Substitutions in an antibody Fv against a DUF1659 protein

The starting design is an antibody Fv that sits across a helix and a neighboring strand of a DUF1659 domain-containing protein from Lactobacillales. All structures and outcomes here are computed predictions, not laboratory measurements.

Target: MKNFESAKLELTYLNVETDKETRITLNGLIENPDTDKVNALALALSDLIEDAFTGAEAVERYTVA

Starting design: VH: QVQLQQPGSELVRPGASVKLSCKASGYTFSISAMHWVKQRPGQGLEWIGNIFPGAEYTNYNEKFKRKATLTVDTSSNTAYMELSSLTSEDSAVYFCTVINKGYWGQGTSVTVSS VL: DVVMTQTPLSLPVSLGDQASISCRSSQSFDEDDKYYFLHWYLQKPGQSPKLLIYKVSNRASGVPDRFSGSGSGTDFTLKISRVEAEDLGVYFCSQDDLLSSTFGGGTKLEIK

This is the structural model for those sequences.
Amino acid sequence: MKNFESAKLELTYLNVETDKETRITLNGLIENPDTDKVNALALALSDLIEDAFTGAEAVERYTVA
Amino acid sequence: QVQLQQPGSELVRPGASVKLSCKASGYTFSISAMHWVKQRPGQGLEWIGNIFPGAEYTNYNEKFKRKATLTVDTSSNTAYMELSSLTSEDSAVYFCTVINKGYWGQGTSVTVSS
Amino acid sequence: DVVMTQTPLSLPVSLGDQASISCRSSQSFDEDDKYYFLHWYLQKPGQSPKLLIYKVSNRASGVPDRFSGSGSGTDFTLKISRVEAEDLGVYFCSQDDLLSSTFGGGTKLEIK
């Protein structure tokens, strides 16, 4: 049996003029994050940083027995 | 035209809770983080926390994690901050703000009196 | 946690003087894998803060060109080329890392 421990979300952004890629890490997420909420965060952060959103990854950590 | 409307004042008793409102208009509420800031008389600005309304994702200053609770009602474009277990140290002006765009409410003066 | 240190705490001036206010961050803004934004505000008594400069050097709408911001790494400066009476009040820098904000302790610009 696995027990949920933590989740983080990694959002990737690209500056189209410099080709610089940047990642933003959000910690303390619940298990199985809602895709609509992930997209809402990505949009909110795009407005702040003015780089193009290119992807999201969820990383979940579990303990086994 | 952007507005962040806050009530002017709240008078509350020690030990009680108060829920402060911040009604937003003139911009897209769901995609801009709402921040809350405390200022005691004659003192600087203390960041309490923020909420990303579309995700209801919150971040708190550690000092305020057991004091403040941030919520939103996206149907009314209103952000809320509840302050619990009030003491005289909580008497202050509380602002809501979209920090990076310079939108600030006029602040709510909370007075905790016996 | 980021700590923002402002100097001086009080800056007495005569009208027409140049003024310079410093803000130092405990963490460098030059790190490639993070976003850091530094802003400057003016707060007059009884009022909410007003944004003057965002993202180090960009003047907010309606802000006169006598205000300028500069800096990088850990050291940031707000300059006022010729102080006018409307410029008096308390100046705050703030750091915004998208998920949190931290304010400097403030600098009071006042008539000597």
């Amino acid at each position: 049996m696995k027990n949920f421990e933590s989740a983080k979300l990694e959002l990737t952004y690209l500056n189209v003029e410099t080709d610089k890629e940047t990642r933003i890490t959000l910690n303390g997420l619940i298990e199985n994050p809602d895709t609509d909420k992930v997209n809402a965060l990505a949009l909110a952060l795009s407005d702040l940083i003015e780089d193009a959103f290119t992807g999201a990854e969820a990383v979940e950590r579990y303990t086994v027995a | 035209q952007v507005q962040l409307q806050q009530p002017g004042s709240e008078l509350v008793r020690p030990g009680a809770s108060v829920k402060l409102s911040c009604k937003a208009s003139g911009y897209t509420f769901s995609i801009s983080a709402m921040h809350w800031v405390k200022q005691r008389p004659g003192q600087g600005l203390e960041w309490i926390g923020n909420i990303f309304p579309g995700a209801e994702y919150t971040n708190y200053n550690e000092k305020f994690k057991r004091k403040a609770t941030l919520t939103v009602d996206t149907s009314s474009n209103t952000a809320y901050m509840e302050l619990s277990s009030l003491t005289s140290e909580d008497s202050a002006v509380y602002f809501c703000t979209v920090i990076n765009k310079g939108y600030w409410g006029q602040g709510t003066s909370v007075t905790v009196s016996s | 946690d980021v700590v923002m240190t402002q100097t001086p705490l009080s800056l007495p001036v005569s009208l027409g003087d140049q003024a310079s206010i410093s803000c130092r961050s405990s963490q460098s803004f030059d790190e490639d894998d993070k976003y850091y934004f530094l802003h400057w505000y003016l707060q007059k008594p009884g009022q909410s803060p007003k944004l003057l400069i965002y993202k180090v050097s960009n003047r907010a709408s309606g802000v006169p060109d006598r205000f300028s911001g500069s800096g990088s790494g850990t050291d940031f400066t707000l300059k006022i080329s010729r102080v006018e009476a409307e410029d008096l009040g308390v100046y705050f820098c703030s750091q915004d890392d998208l998920l949190s904000s931290t304010f400097g302790g403030g600098t009071k610009l006042e008539i000597k």

HC and LC mark the binder's heavy and light chains, each numbered sequentially; residues without a prefix belong to the target. HC Phe52 lies against Leu41, Ala44 and Leu45 on the helix, while LC Leu98 spans from Leu45, Leu48 and Ile49 to Ile24 on the strand. HC Lys101 pairs with Asp47. Each design is compared with the parent sequence, the best so far.

1. Problem: True or false: LC p.Lys55His, in CDR-L2, is predicted to weaken binding. Solution: False; predicted binding strengthens, and this becomes the parent sequence. Lysine forms a salt bridge with Glu50 and hydrogen-bonds to the Leu48 backbone, whereas histidine only grazes Leu48. Those losses do not explain a gain. The binder also shifts, bringing HC Ile31 against Asp47 and HC Tyr57 against Lys37, so the benefit may lie in the new seating.

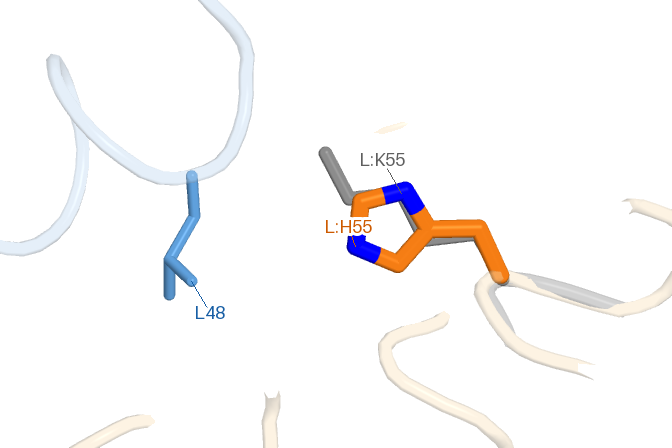
LC p.Lys55His near Leu48, with the earlier binder overlaid on the new pose, the old side chain gray, the new one orange and target residues blue. Only one of the repeated predictions is pictured each time, with dashes for its possible hydrogen bonds; a bond that most other predictions lack is treated as absent in the text.

2. Problem: Is predicted binding diminished by LC p.Leu99Trp, in CDR-L3? Solution: No, it is enhanced, and the substitution is carried forward. Leucine touches Leu29 and Leu41; tryptophan, with the pose shifting again, meets Ile24, Leu26 and Leu45. HC Phe52 also regains its hold on Leu45. The broad indole ring probably suits the hydrophobic surface where strand meets helix.

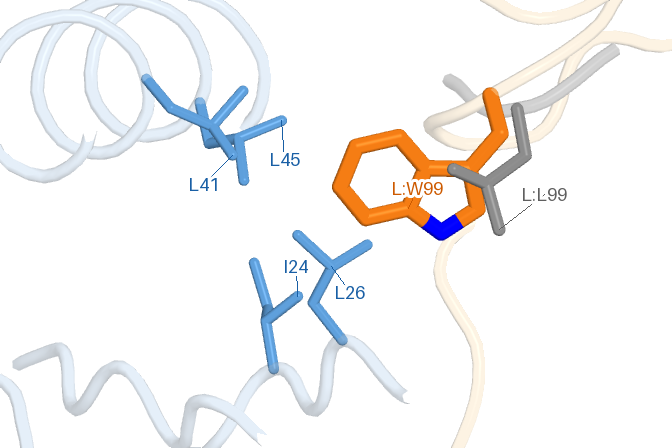
LC p.Leu99Trp among Ile24, Leu26, Leu41 and Leu45, with the earlier binder overlaid on the new pose.

3. Problem: Should we expect LC p.Tyr35Asn, in CDR-L1, to keep, gain or lose binding? Solution: It is likely to lose binding, so the parent sequence stays. Tyrosine hydrogen-bonds to Thr22 and rests against Ile24 and Ile49. Asparagine makes no lasting contact, presumably being too short and polar to replace the ring.

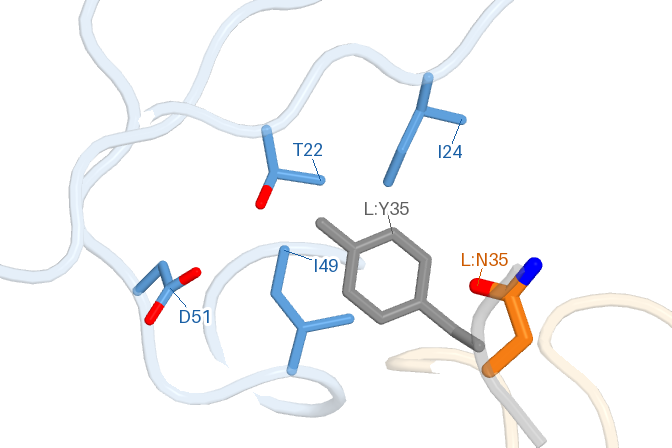
LC p.Tyr35Asn with Thr22, Ile24, Ile49 and Asp51.

4. Problem: Any binding benefit from LC p.Trp99Met? Solution: None; it is a large predicted liability. Methionine keeps Leu26 and Leu45 but loses Ile24. Some packing appears elsewhere, while the salt bridge from HC Glu56 to Lys37 disappears. Hydrophobicity alone seems insufficient here, since a flexible chain cannot supply tryptophan's wide, rigid face.

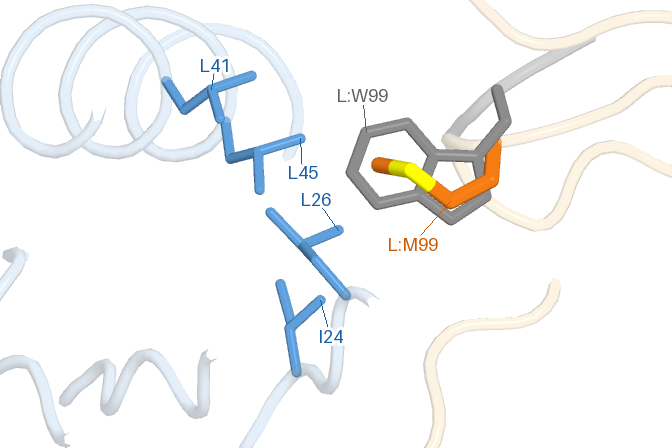
LC p.Trp99Met with Ile24, Leu26, Leu41 and Leu45.

5. Problem: True or false: combining HC p.Tyr57Leu, HC p.Asn100Trp, LC p.Phe37Tyr and LC p.Leu98Asn weakens predicted binding. Solution: True, and greatly. In the parent sequence, HC Tyr57 covers Leu26, and the other three all touch Leu48. The variant has no reliable placement, so its contacts cannot be read. A polar amide at LC 98, amid hydrophobic residues, is one suspect, but no substitution is isolated.

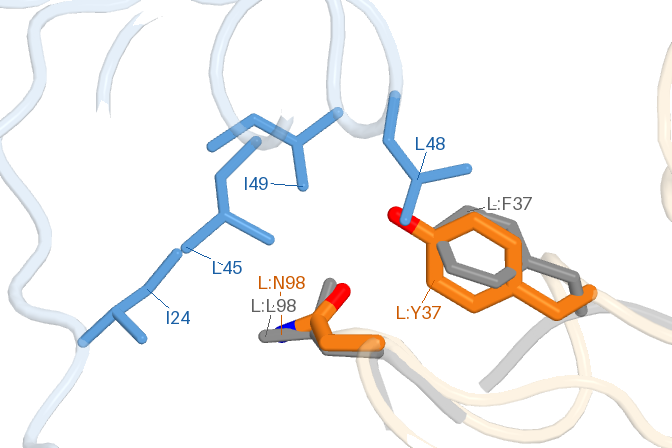
LC p.Leu98Asn and LC p.Phe37Tyr, overlaid on the parent's pose, with Ile24, Leu45, Leu48 and Ile49.

6. Problem: Is predicted binding diminished by HC p.Tyr57Ser, HC p.Asn100Gln, LC p.Phe37Arg and LC p.Leu98Ile together? Solution: Yes, severely. The same positions change, and again the binder cannot be placed with confidence. Serine removes the ring over Leu26, and arginine puts a charge where phenylalanine meets Leu48 and Ile49. Either could hurt, though the other two substitutions cannot be cleared.

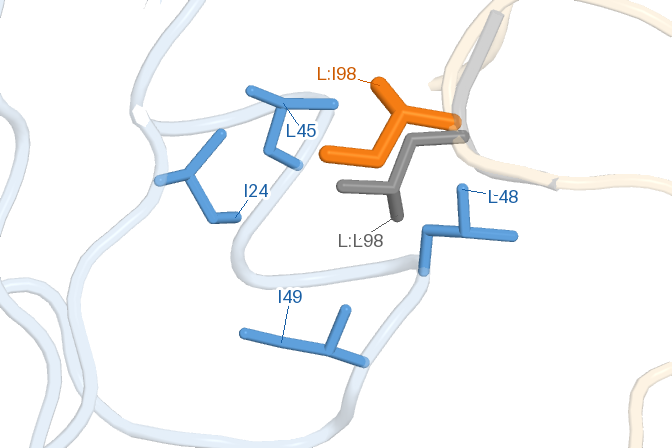
LC p.Leu98Ile, overlaid on the parent's pose, with Ile24, Leu45, Leu48 and Ile49.

7. Problem: Is HC p.Ala55Leu, in CDR-H2, expected to keep, gain or lose binding? Solution: It is likely to keep it, and without a gain the parent sequence stays. Leucine retains alanine's contact with Lys37 and trades Leu41 for Val38. HC Asn100 gains a hydrogen bond to Asp47, while HC Glu56 loses its salt bridge. These exchanges appear to cancel.

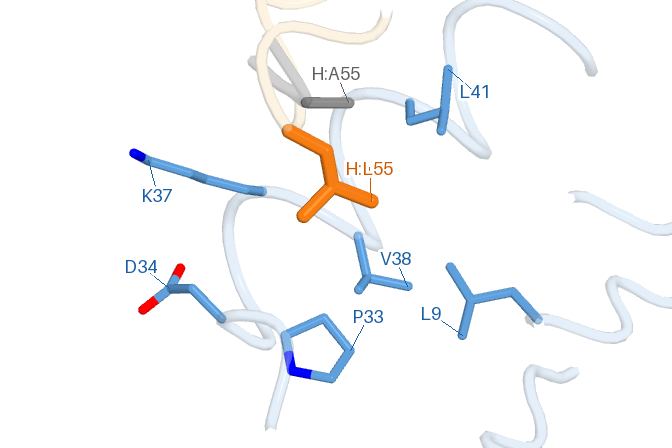
HC p.Ala55Leu near Lys37, Val38 and Leu41, with the earlier binder overlaid on the new pose.

8. Problem: Does HC p.Ile31Arg, in CDR-H1, bring a binding benefit? Solution: No benefit and no harm are predicted, and it is set aside. Isoleucine touches Leu43 and Ala44; arginine keeps only Leu43 and forms no salt bridge with nearby Asp47. The position may be exposed enough to accommodate a charge.

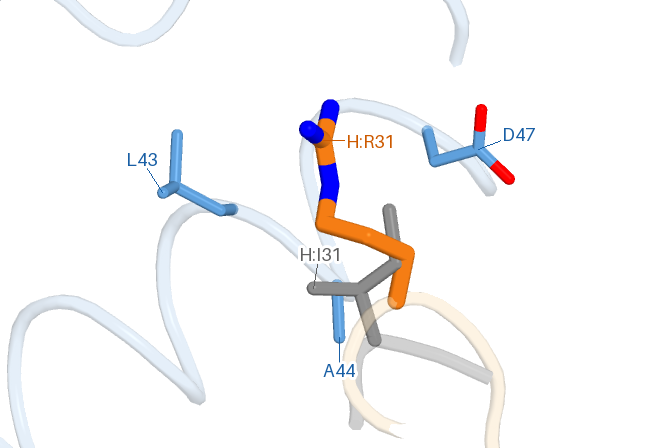
HC p.Ile31Arg with Leu43, Ala44 and Asp47.

9. Problem: True or false: HC p.Ile31Leu makes a weaker predicted binder. Solution: False; modelled binding barely shifts, and the parent sequence remains. Leucine, like arginine, holds Leu43 and gives up Ala44. That such different side chains fare alike suggests the contact with Ala44 contributes little from this position.

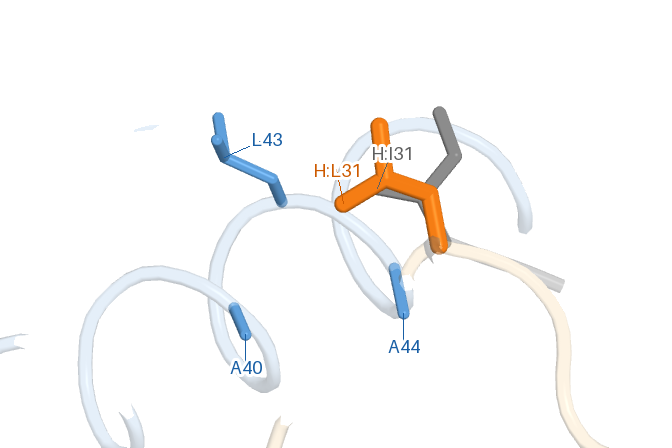
HC p.Ile31Leu with Ala40, Leu43 and Ala44.

10. Problem: Is predicted binding diminished by LC p.Leu98Ala, in CDR-L3? Solution: Yes, drastically. Leucine reaches Ile24, Leu45 and Leu48, and trimming it to a methyl group leaves no dependable pose. Because nothing else changes, we can infer that this side chain is an anchor in the hydrophobic patch.

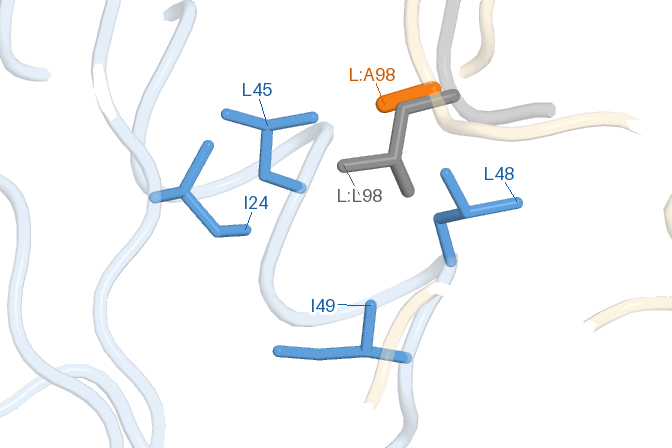
LC p.Leu98Ala with Ile24, Leu45, Leu48 and Ile49.

11. Problem: Would you expect HC p.Ser32Pro, HC p.Phe52Asn, HC p.Tyr57His and LC p.Phe37Asp together to keep, gain or lose binding? Solution: They are likely to lose a great deal, and the binder's placement becomes uncertain. HC Ser32 has no regular contact, but the other three are aromatic residues facing target leucines. Making them all more polar plausibly spoils that packing, and proline may distort CDR-H1. The causes cannot be separated.

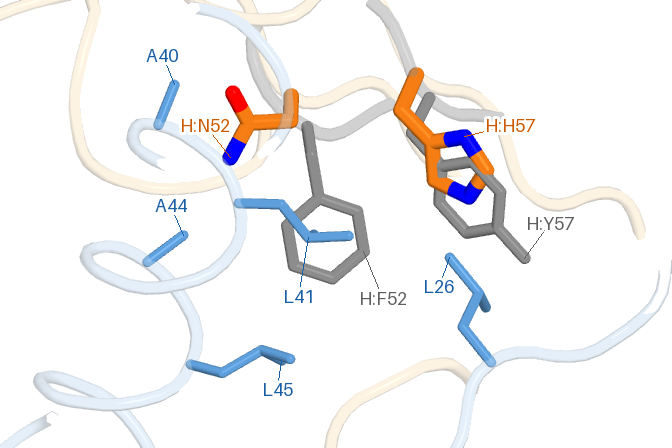
HC p.Phe52Asn and HC p.Tyr57His, overlaid on the parent's pose, with Leu26, Leu41, Ala44 and Leu45.

12. Problem: Any binding benefit from combining HC p.Ile31Val, HC p.Gly54Asp, HC p.Ala55Tyr and LC p.Trp99Leu? Solution: None; the predicted cost is large. HC Tyr55 adds Leu29 and Pro33, and HC Asp54 presses against Ala40. However, HC Val31 only brushes Ala44, LC Leu99 holds just Leu26, and the HC Glu56 salt bridge is lost. Designs 2 and 4 cast suspicion on removing tryptophan, though this combination cannot prove it.

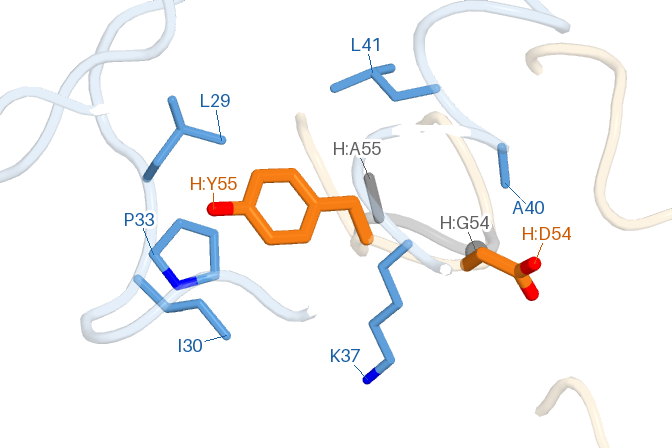
HC p.Ala55Tyr and HC p.Gly54Asp near Leu29, Pro33, Lys37, Ala40 and Leu41, with the earlier binder overlaid on the new pose.

13. Problem: True or false: HC p.Gly54Phe, in CDR-H2, weakens predicted binding. Solution: True, so it is dropped. Glycine scarcely meets Lys37 and Ala40; phenylalanine lies against both, and against Asp36, but HC Glu56 loses its pairing with Lys37. A ring may be a poor partner for this charged end of the helix, or the loop may need glycine's flexibility.

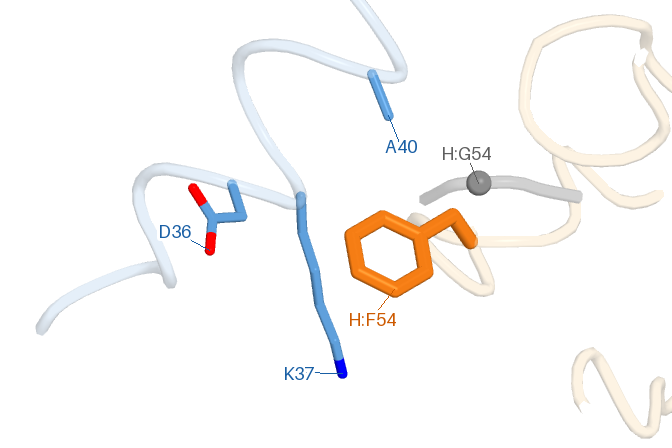
HC p.Gly54Phe with Asp36, Lys37 and Ala40.

14. Problem: Is predicted binding diminished by HC p.Asn100Phe, in CDR-H3? Solution: Yes, sharply. Both side chains touch Leu48, so the contacts do not account for the loss. Perhaps the ring is too bulky, or too nonpolar beside Asp47.

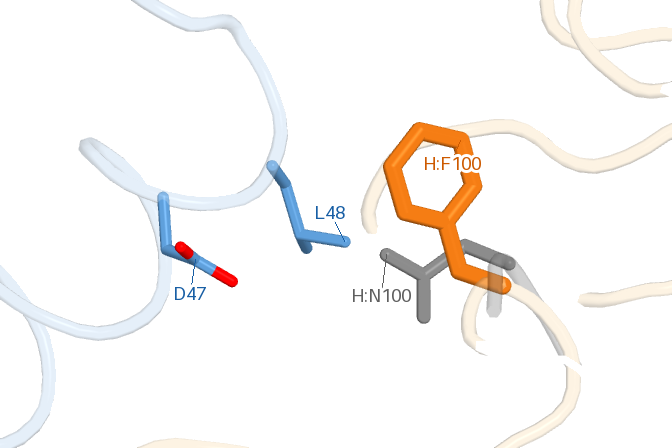
HC p.Asn100Phe with Asp47 and Leu48.

15. Problem: Is HC p.Phe52Leu, in CDR-H2, expected to keep, gain or lose binding? Solution: It is likely to lose heavily. Phenylalanine covers Leu41, Ala44 and Leu45, whereas leucine yields no trustworthy pose. The small Ala44 probably leaves a shallow hollow on the helix that a flat ring fills better than a branched chain.

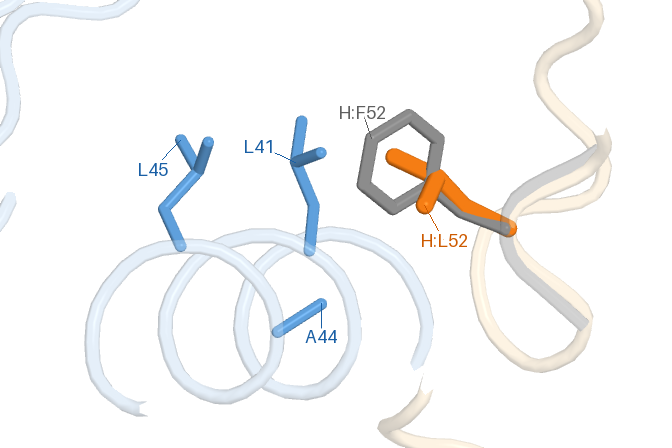
HC p.Phe52Leu with Leu41, Ala44 and Leu45.

16. Problem: Any binding benefit from combining HC p.Ile31Arg, HC p.Ile99Leu, LC p.Tyr35Phe and LC p.His55Lys? Solution: Yes, a predicted benefit, and all four enter the parent sequence. The restored LC Lys55 again binds Glu50 and the Leu48 backbone, where histidine had no steady contact, and LC Lys34 now pairs with Asp51. LC Phe35 rests on Thr22, without tyrosine's hydrogen bond or its contacts with Ile24 and Ile49, and LC Leu98 lets go of Leu45. HC Arg31 touches Leu43, while HC 99 makes no steady contact either way. Charge pairing with the acidic loop is a plausible source of the gain, but it is not isolated. Given design 1, the value of LC Lys55 may depend on the surrounding sequence.

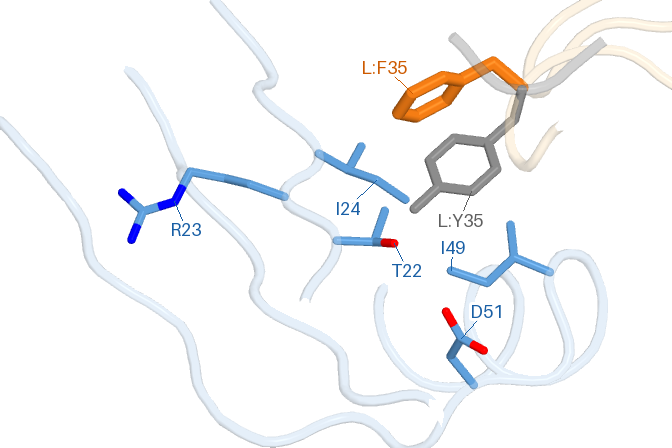
LC p.Tyr35Phe with Thr22, Arg23, Ile24, Ile49 and Asp51.

17. Problem: True or false: LC p.Leu98Phe makes a weaker predicted binder. Solution: True, a much weaker one. Phenylalanine keeps Ile24 and Leu48 and adds Leu45 and Ile49, so lost contact is not the explanation. Taken with the alanine result, this suggests a site fitted to leucine's size and shape.

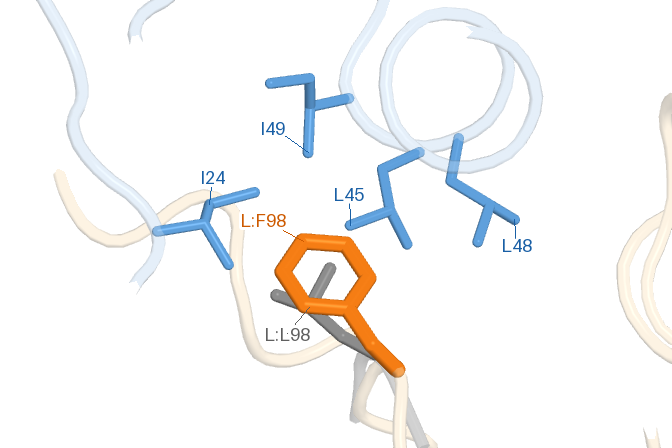
LC p.Leu98Phe with Ile24, Leu45, Leu48 and Ile49.

18. Problem: Is predicted binding diminished by HC p.Thr28Asn, in CDR-H1? Solution: No, it is essentially unchanged, and the parent sequence stays. Neither residue engages the target, which probably explains why this polar exchange matters so little.

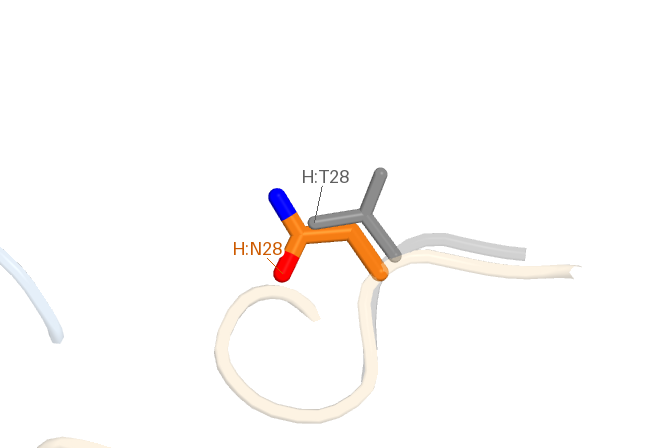
HC p.Thr28Asn, with no target residue close enough to be drawn.

Design 16 is the best overall. It differs from the start by HC p.Ile31Arg, HC p.Ile99Leu, LC p.Tyr35Phe and LC p.Leu99Trp. Its predicted binding is far better than the start's, and its modelled interface carries moderate confidence.

Final design: VH: QVQLQQPGSELVRPGASVKLSCKASGYTFSRSAMHWVKQRPGQGLEWIGNIFPGAEYTNYNEKFKRKATLTVDTSSNTAYMELSSLTSEDSAVYFCTVLNKGYWGQGTSVTVSS VL: DVVMTQTPLSLPVSLGDQASISCRSSQSFDEDDKFYFLHWYLQKPGQSPKLLIYKVSNRASGVPDRFSGSGSGTDFTLKISRVEAEDLGVYFCSQDDLWSSTFGGGTKLEIK

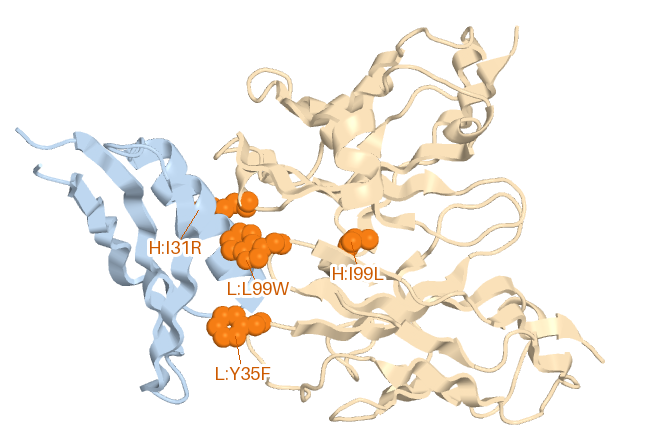
The final complex, with the target pale blue, the binder pale orange and side chains that differ from the start as orange spheres.

What does this target want from a binder? The predictions favor a well-fitted hydrophobic center: phenylalanine at HC 52 over Leu41, Ala44 and Leu45, leucine at LC 98 between Ile24 and Leu48, and tryptophan at LC 99 across Ile24, Leu26 and Leu45. They also favor a ring at LC 35, beside Thr22. HC Tyr57 and LC Phe37 add aromatic packing, although neither is tested alone.

Around that center, the best model pairs opposite charges: HC Lys101 with Asp47, LC Lys55 with Glu50, LC Lys34 with Asp51, and HC Glu56 with Lys37. HC 28, HC 31 and HC 55 tolerate the single substitutions tried. The predictions argue against shrinking HC Phe52 or LC Trp99, resizing LC Leu98 in either direction, or replacing HC Gly54 or HC Asn100 with a bulky ring, even when the larger side chain touches more of the target.